# Changing an antibody Fv against a DUF4160 protein

The target is a DUF4160 domain-containing protein from Flavobacteriaceae. Its site is mostly helical, with loops at the edges.

Target sequence: MPTLHIENGIKVECFSGDHPPPHVHVSYGEHEDLIIINSADIYEGDLPIRKRKLAIAYVAENKEFLLRTFLFLNPQLARNENK

Starting Fv: VH: EVQLVQSGAEVKKPGASVKVSCKASGYTFTSSIMYWVRQAPGQGLEWIGEILPQRGKTNFNEKFKSRATLTVDTSTSTAYLELSSLRSEDTAVYYCARIKGRSYWGQGTLVTVSS VL: DIQMTQSPSSLSASVGDRVTITCKASQNIYSFLAWFQQKPGKAPKGLIRSATKLDSGVPSRFSGSGSGTDFTLTISSLQPEDFATYYCQQSSALTLTFGQGTKVEIK

Modelled complex:
């Protein structure tokens, strides 16, 4: 389970064996958001608003890297031009 | 300052192998994907594969999967591409690249395969 | 694999011209598209990521637009240093693919 980024007490992680759509887990203390990589929309969670804004900004700025990492860890969910 | 410095040009015979190195500096090597791309003379860019150094996980273009090996040495922040069973059509400039936000590219390594 | 088709393959333009290059994906890649510039003998240089986001240090005359399958790179006022080959690249699928390139030449 790689930690991809830590800033302002916010930890961004991506997991193998995860579910669609492509997303990251963002935590601050005991709070967590699941953020959709493509849109930076909150899938679910309870991050404090100020930390959530920072997390959304990070995801939007880095979505290519985050998607590649998600696909590495969850190759069964990768888009396949042969399907 | 992010820098990717590649090994020097190589001349190989068909059937040989080549190993290209890419030494990274100026960022946390284990925290981002290293891409490998090649460009044959007068041709466009072709993705070979990529490696996530933290886990050693790789993903390859199927065209190269049977002949290409990507590795890293995290103690020296160096990525390696090895391509075996070389053919004349493998003559190209080989690039490493780090693409996280802004992209950074190595200077390229010319590999010439000739009899 | 997702095929990326650029148009035109080459063009001639004068300094000051507005230049438009298109890139079409064979299937939906959302906004996972980047544009690169390459000059002879040099490594590619990133210009645009996420279809529209200008990389740092890239002049504001470069802009990107589009989503889904149709994407455009625009140079609003061509400068002498912009004569180069331009590539689009998708990162939406596991297999990364580039367009064939568009060569921009001085008229």
């Amino acid at each position: 389970m790689p930690t991809l980024h830590i800033e302002n007490g916010i930890k961004v992680e991506c997991f193998s064996g995860d579910h669609p759509p492509p997303h990251v887990h963002v935590s601050y203390g005991e709070h967590e958001d699941l953020i959709i990589i493509n849109s930076a929309d909150i899938y679910e969670g309870d991050l404090p608003i100020r930390k959530r804004k920072l997390a959304i900004a990070y995801v939007a700025e880095n979505k290519e890297f985050l998607l590649r990492t998600f696909l590495f860890l969850n190759p069964q969910l990768a888009r396949n031009e042969n399907k | 300052e992010v820098q990717l410095v590649q090994s020097g040009a190589e001349v190989k015979k068909p059937g040989a192998s080549v190993k290209v190195s890419c030494k990274a500096s100026g960022y946390t090597f284990t925290s981002s994907i290293m891409y490998w791309v090649r460009q044959a003379p007068g041709q466009g860019l072709e993705w070979i594969g990529e490696i996530l150094p933290q886990r050693g996980k790789t993903n390859f273009n199927e065209k190269f999967k049977s002949r290409a090996t990507l590795t890293v040495d995290t103690s020296t922040s160096t990525a390696y591409l090895e391509l075996s069973s070389l053919r004349s059509e493998d003559t190209a400039v080989y690039y490493c690249a780090r693409i996280k936000g802004r992209s950074y590219w190595g200077q390229g390594t010319l590999v010439t395969v000739s009899s | 694999d997702i095929q990326m088709t650029q148009s035109p393959s080459s063009l001639s333009a004068s300094v000051g011209d507005r230049v438009t290059i298109t890139c079409k994906a064979s299937q939906n890649i959302y906004s996972f598209l980047a544009w690169f510039q390459q000059k002879p003998g040099k490594a590619p240089k990133g210009l645009i990521r996420s279809a529209t986001k200008l990389d740092s240090g890239v002049p504001s005359r470069f802009s990107g637009s589009g989503s889904g399958t149709d994407f455009t790179l625009t140079i609003s006022s061509l400068q002498p240093e912009d004569f180069a080959t331009y590539y689009c690249q998708q990162s939406s699928a596991l297999t990364l693919t580039f367009g064939q390139g568009t060569k921009v030449e001085i008229k």

Numbering is sequential along each chain. Antibody residues are marked heavy or light, and unmarked residues are the target's. At the start, the heavy chain covers F65 and F72, the light chain meets N38 and the stretch around E64, and both reach R68.

All structures are models, and every effect on binding is predicted from them, not measured. Each trial changes the template, the best design so far.

1. Heavy E50T/K100R with light Y30F is predicted to bind far more weakly, so the template stays. In the template, heavy E50 forms a salt bridge with R68, heavy K100 rests on F65 and light Y30 lies against N38. The variant cannot be placed reliably on the target. Losing the salt bridge is a plausible cause, but the three changes cannot be separated.

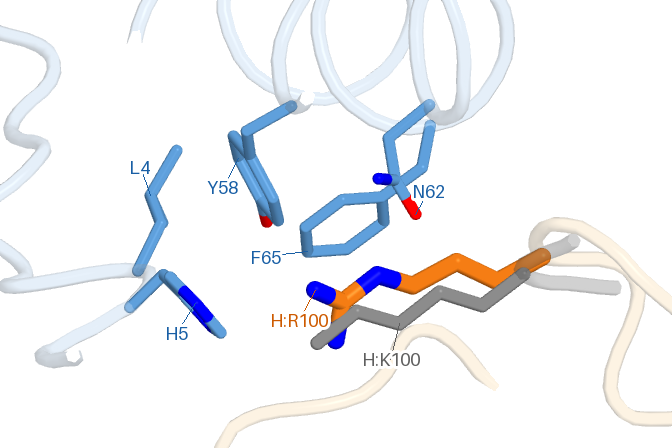
Heavy K100R, overlaid on the template's pose near Y58, N62 and F65, with the old side chain gray, the new one orange and target residues blue. Throughout, dashed lines are the polar contacts of just the one model drawn; the discussion ignores those that don't recur across predictions.

2. Light T95P makes predicted binding much weaker and is dropped. Light T95 has no stable target contact, and the variant's placement is uncertain. Proline restricts the backbone, so it may distort light CDR3, where light A93 and L94 make backbone hydrogen bonds to R68.

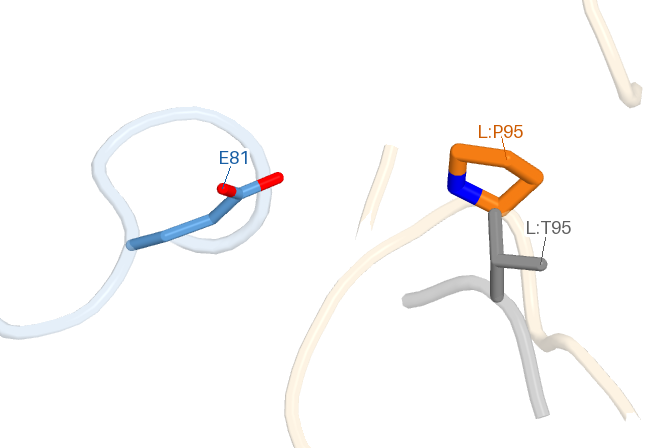
Light T95P, shown with the target's E81.

3. Light A93Y leaves predicted binding about the same, and alanine stays. Tyrosine keeps the hydrogen bond to R68, which needs only the backbone. It also reaches E81, with no apparent benefit.

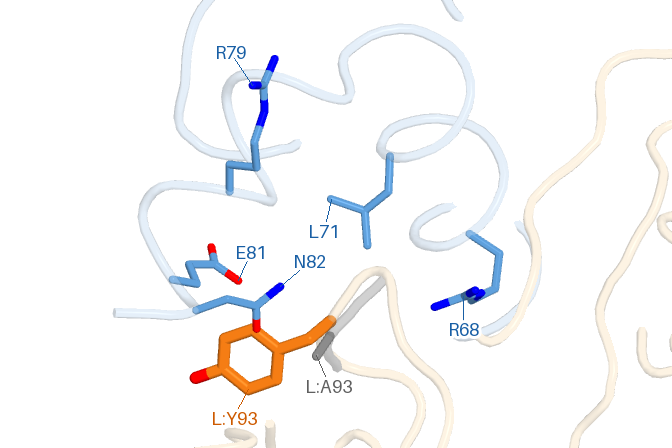
Light A93Y with the target's R68, L71 and E81.

4. With heavy R55I, the Fv is predicted to bind more tightly and becomes the template. Arginine lies against P2 and L73, whereas isoleucine only grazes L73. Hydrogen bonds appear elsewhere, from heavy K100 to the L4 backbone and from the heavy G101 backbone to N62. The gain may come from this resettling, or from removing a positive charge that has no salt-bridge partner on the target.

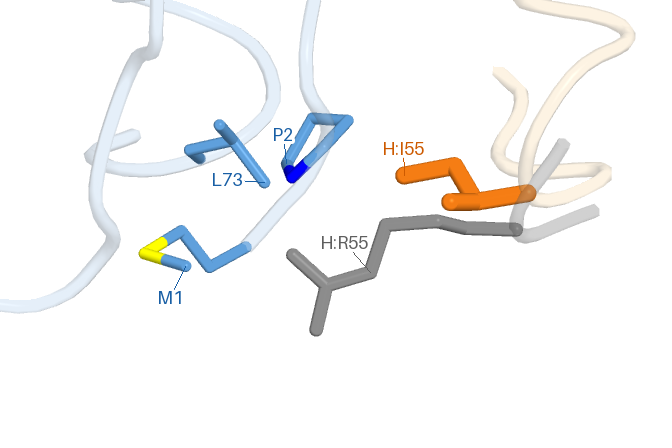
Heavy R55I with the target's M1, P2 and L73.

5. Heavy I33V with light S31N/R49E/A93S is predicted to bind more weakly and is set aside. The shorter heavy V33 no longer reaches F72, and light N31 lacks serine's hydrogen bond to K63. Light R49E turns a salt bridge with E61 into two neighboring negative charges, while light S93 keeps the backbone bond to R68. Lost contacts and repulsion could both contribute.

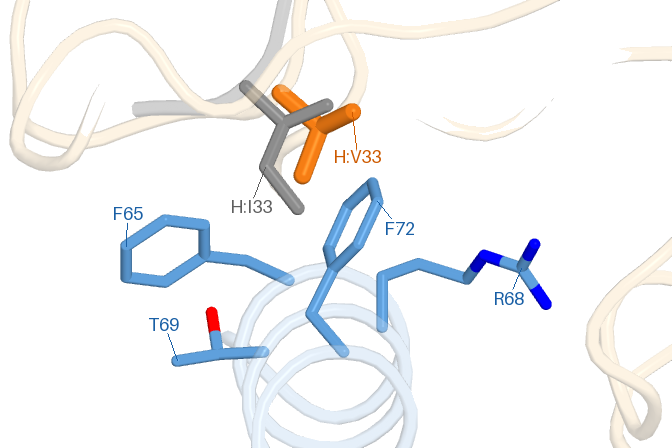
Heavy I33V with the target's F65, R68, T69 and F72.

6. Heavy K57L/I99L/S103T with light K53L is predicted to bind more tightly, and all four changes carry forward. Heavy L99 settles against E64 and F65, which isoleucine only brushes. Heavy L57 stays on F72 without lysine's hydrogen bond, light L53 trades a salt bridge with E61 for packing, and heavy T103 makes no lasting contact. Better nonpolar fit seems to outweigh the lost polar bonds, though no single change can take the credit.

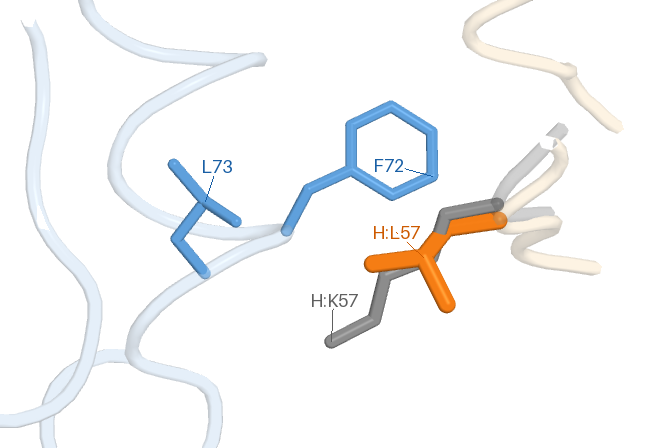
Heavy K57L with the target's F72 and L73.

7. Heavy E50W sharply weakens predicted binding, so glutamate stays. Heavy E50 pairs with R68 and touches F72, while the variant has no dependable modelled position. Tryptophan removes the charge and adds bulk, and either could disrupt this central spot.

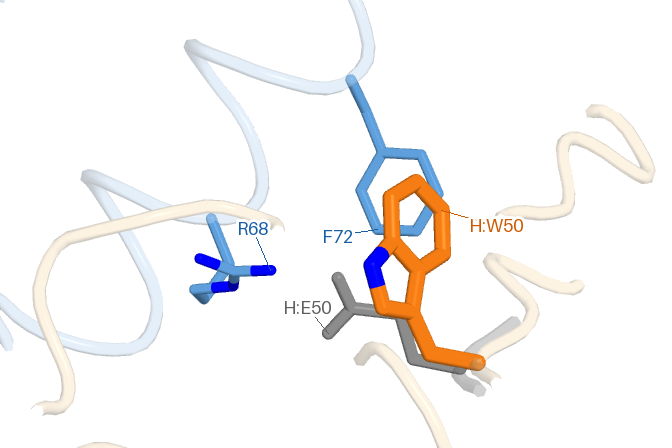
Heavy E50W, overlaid on the template's pose beside R68 and F72.

8. Heavy S32E/Q54L/N59D/K100R is predicted to bind more weakly and is not kept. Heavy R100 gains hydrogen bonds to Y58 and N62, and heavy D59 remains on F72. However, heavy L54 loses glutamine's bond to the T3 backbone, and heavy E32 finds no steady partner. Heavy I33 also leaves F72, and heavy L99 leaves E64 and F65. The new bonds apparently cannot make up for these losses.

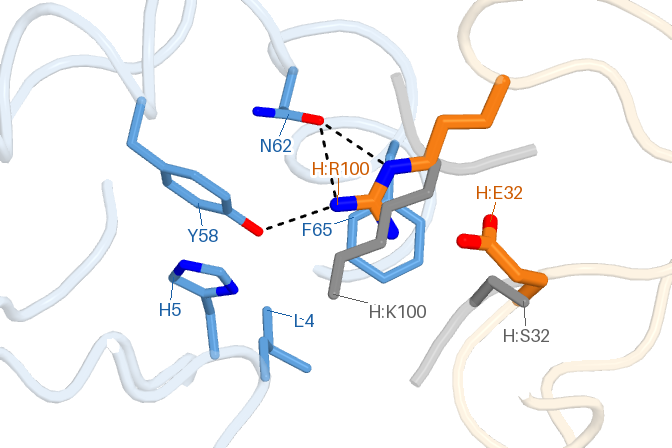
Heavy S32E/K100R with the target's Y58, N62 and F65.

9. After light S50N, the Fv is predicted to bind more weakly, and serine is retained. Light S50 hydrogen-bonds to E64 through both its backbone and its side chain. Asparagine bonds to the A60 backbone instead, and light S31 loses its bond to K63. The small hydroxyl probably fits this network better than the longer amide.

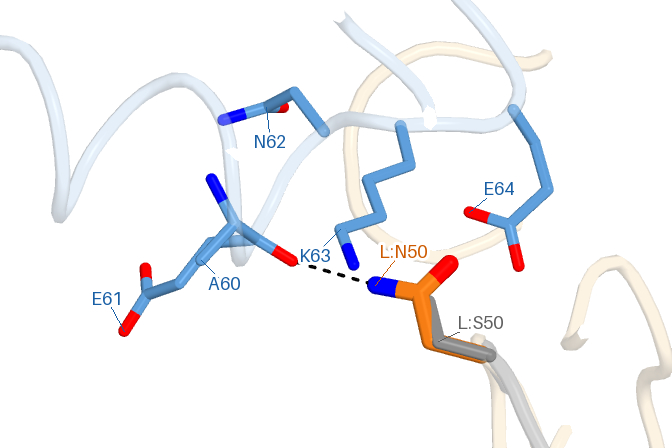
Light S50N with the target's A60, K63 and E64.

10. Heavy P53V/I55E/R102E is predicted to bind more tightly, giving a new template. Heavy E55 rests on P2, where isoleucine only skims L73. Heavy positions 53 and 102 have no stable target contact before or after. Heavy L52 gains contact with T69, while hydrogen bonds from heavy Q54 and G101 disappear. These contacts do not clearly explain the gain; loop shape or overall charge may matter.

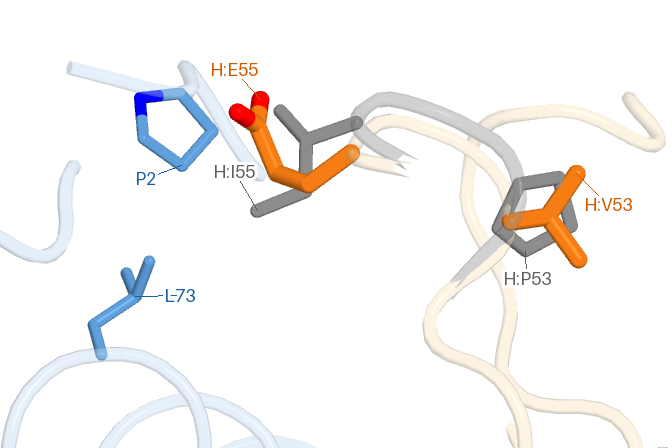
Heavy P53V/I55E with the target's P2 and L73.

11. Light Y30M is predicted to bind about as tightly as the template, which stays. Methionine lies against N38 as tyrosine does, suggesting that this contact does not need an aromatic ring.

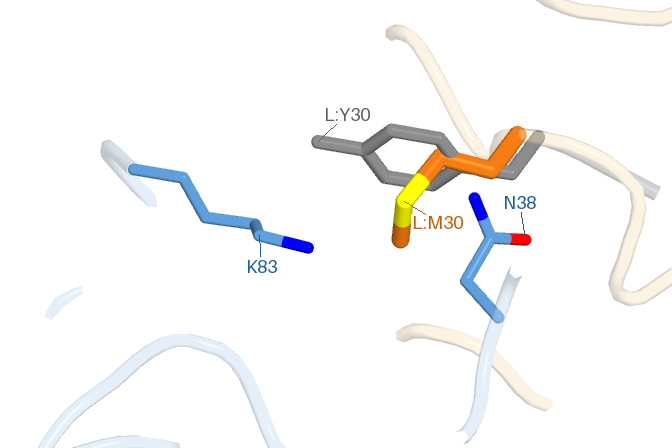
Light Y30M with the target's N38 and K83.

12. Heavy E55W with light S91D/L96E is predicted to bind far more weakly and is discarded. Light E96 gains a salt bridge with R68, and heavy W55 adds contact with L4. But light D91 now sits against the acidic E64, and packing is lost at I37, F65 and F72. Burying two more carboxylates may cost more than the salt bridge returns, although the tryptophan could also contribute.

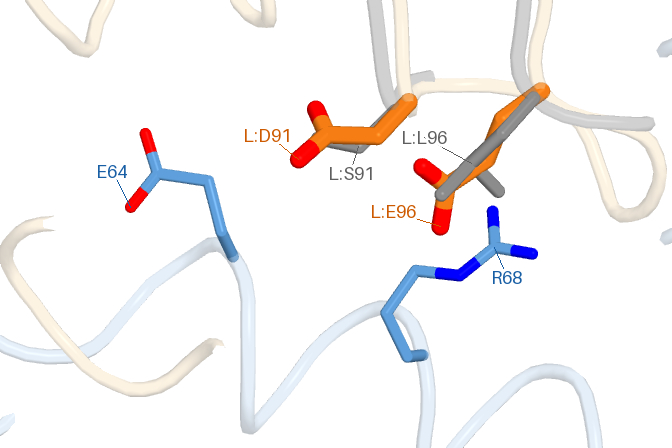
Light S91D/L96E with the target's E64 and R68.

13. Light S92T makes little difference to predicted binding and is not adopted. Both side chains only brush L67, R68 and L71, so the extra methyl seems to add little. Heavy G101 regains its backbone bond to N62 without evident benefit.

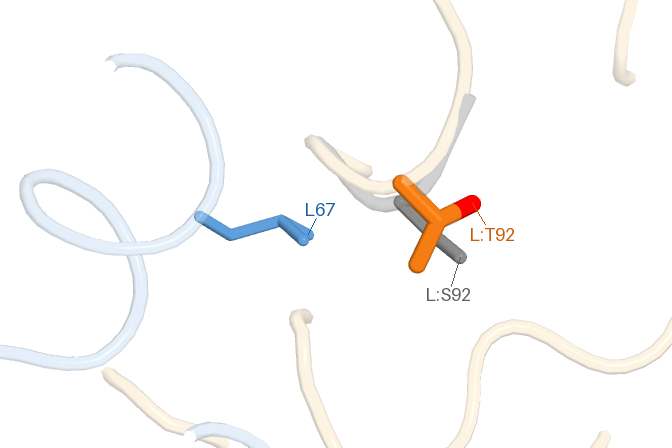
Light S92T with the target's L67.

14. For heavy E55N/L99S with light A93G/T95I, predicted binding is weaker, and the template stands. Heavy N55 loses the contact with P2, and the small heavy S99 gives up leucine's packing against E64 and F65. Light G93 keeps its backbone bond to R68, which light I95 scarcely reaches. Lost packing is a likely contributor, and glycine may also loosen the loop.

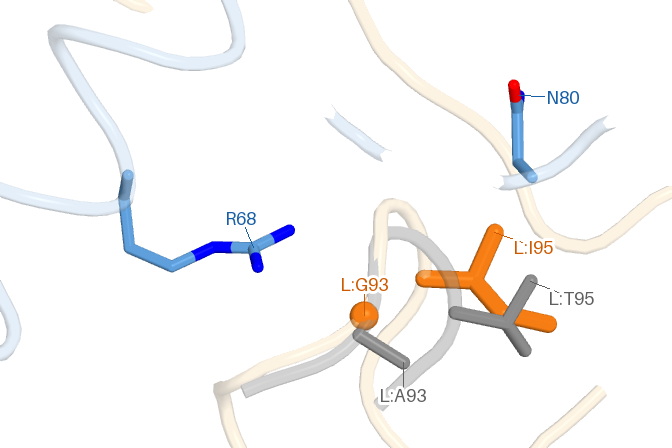
Light A93G/T95I with the target's R68 and N80.

15. Heavy E50V/I51F/E55M with light F32D is predicted to bind much more weakly and is rejected. No trustworthy placement emerges, so only the old contacts offer clues. Valine cannot form the salt bridge that heavy E50 makes with R68, and aspartate is unlikely to replace the ring of light F32, which spans I37, N38, K63, E64 and L67.

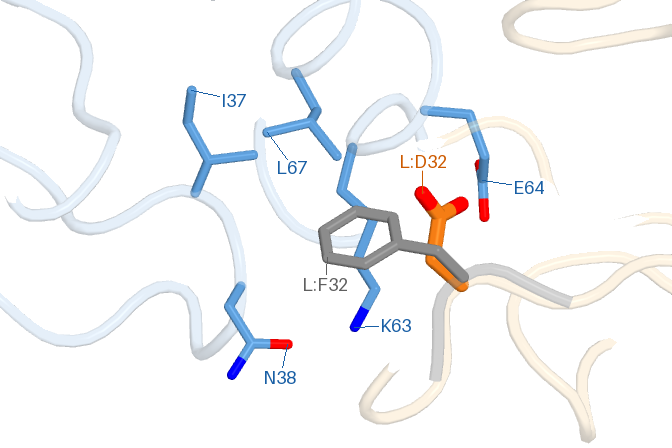
Light F32D, overlaid on the template's pose near I37, N38, K63, E64 and L67.

The best design comes from trial 10 and is predicted to bind far more tightly than the start. It carries heavy P53V/R55E/K57L/I99L/R102E/S103T and light K53L.

Final Fv: VH: EVQLVQSGAEVKKPGASVKVSCKASGYTFTSSIMYWVRQAPGQGLEWIGEILVQEGLTNFNEKFKSRATLTVDTSTSTAYLELSSLRSEDTAVYYCARLKGETYWGQGTLVTVSS VL: DIQMTQSPSSLSASVGDRVTITCKASQNIYSFLAWFQQKPGKAPKGLIRSATLLDSGVPSRFSGSGSGTDFTLTISSLQPEDFATYYCQQSSALTLTFGQGTKVEIK

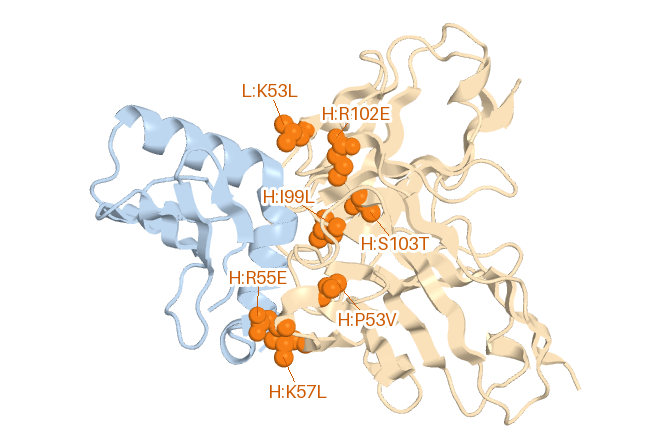
The final complex, with the target pale blue, the Fv pale orange and side chains that differ from the start as orange spheres.

The predictions favor a binder that surrounds R68 with a glutamate at heavy 50, a leucine at light 96 and backbone hydrogen bonds from light 91, 93 and 94. Over F65 and F72, they favor aliphatic side chains such as heavy I33, L52, L57 and L99. Around K63 and E64, the preferred design keeps the aromatic light F32 and the small hydroxyls of light S31 and S50. At heavy 55, isoleucine is preferred to arginine, and glutamate does well in combination. Light 30, 92 and 93 tolerate the single changes tried.

The predictions argue against replacing heavy E50, putting proline at light 95 or putting asparagine at light 50. Less certainly, since those changes come in groups, they discourage shrinking the nonpolar side chains or placing acids beside E61 and E64.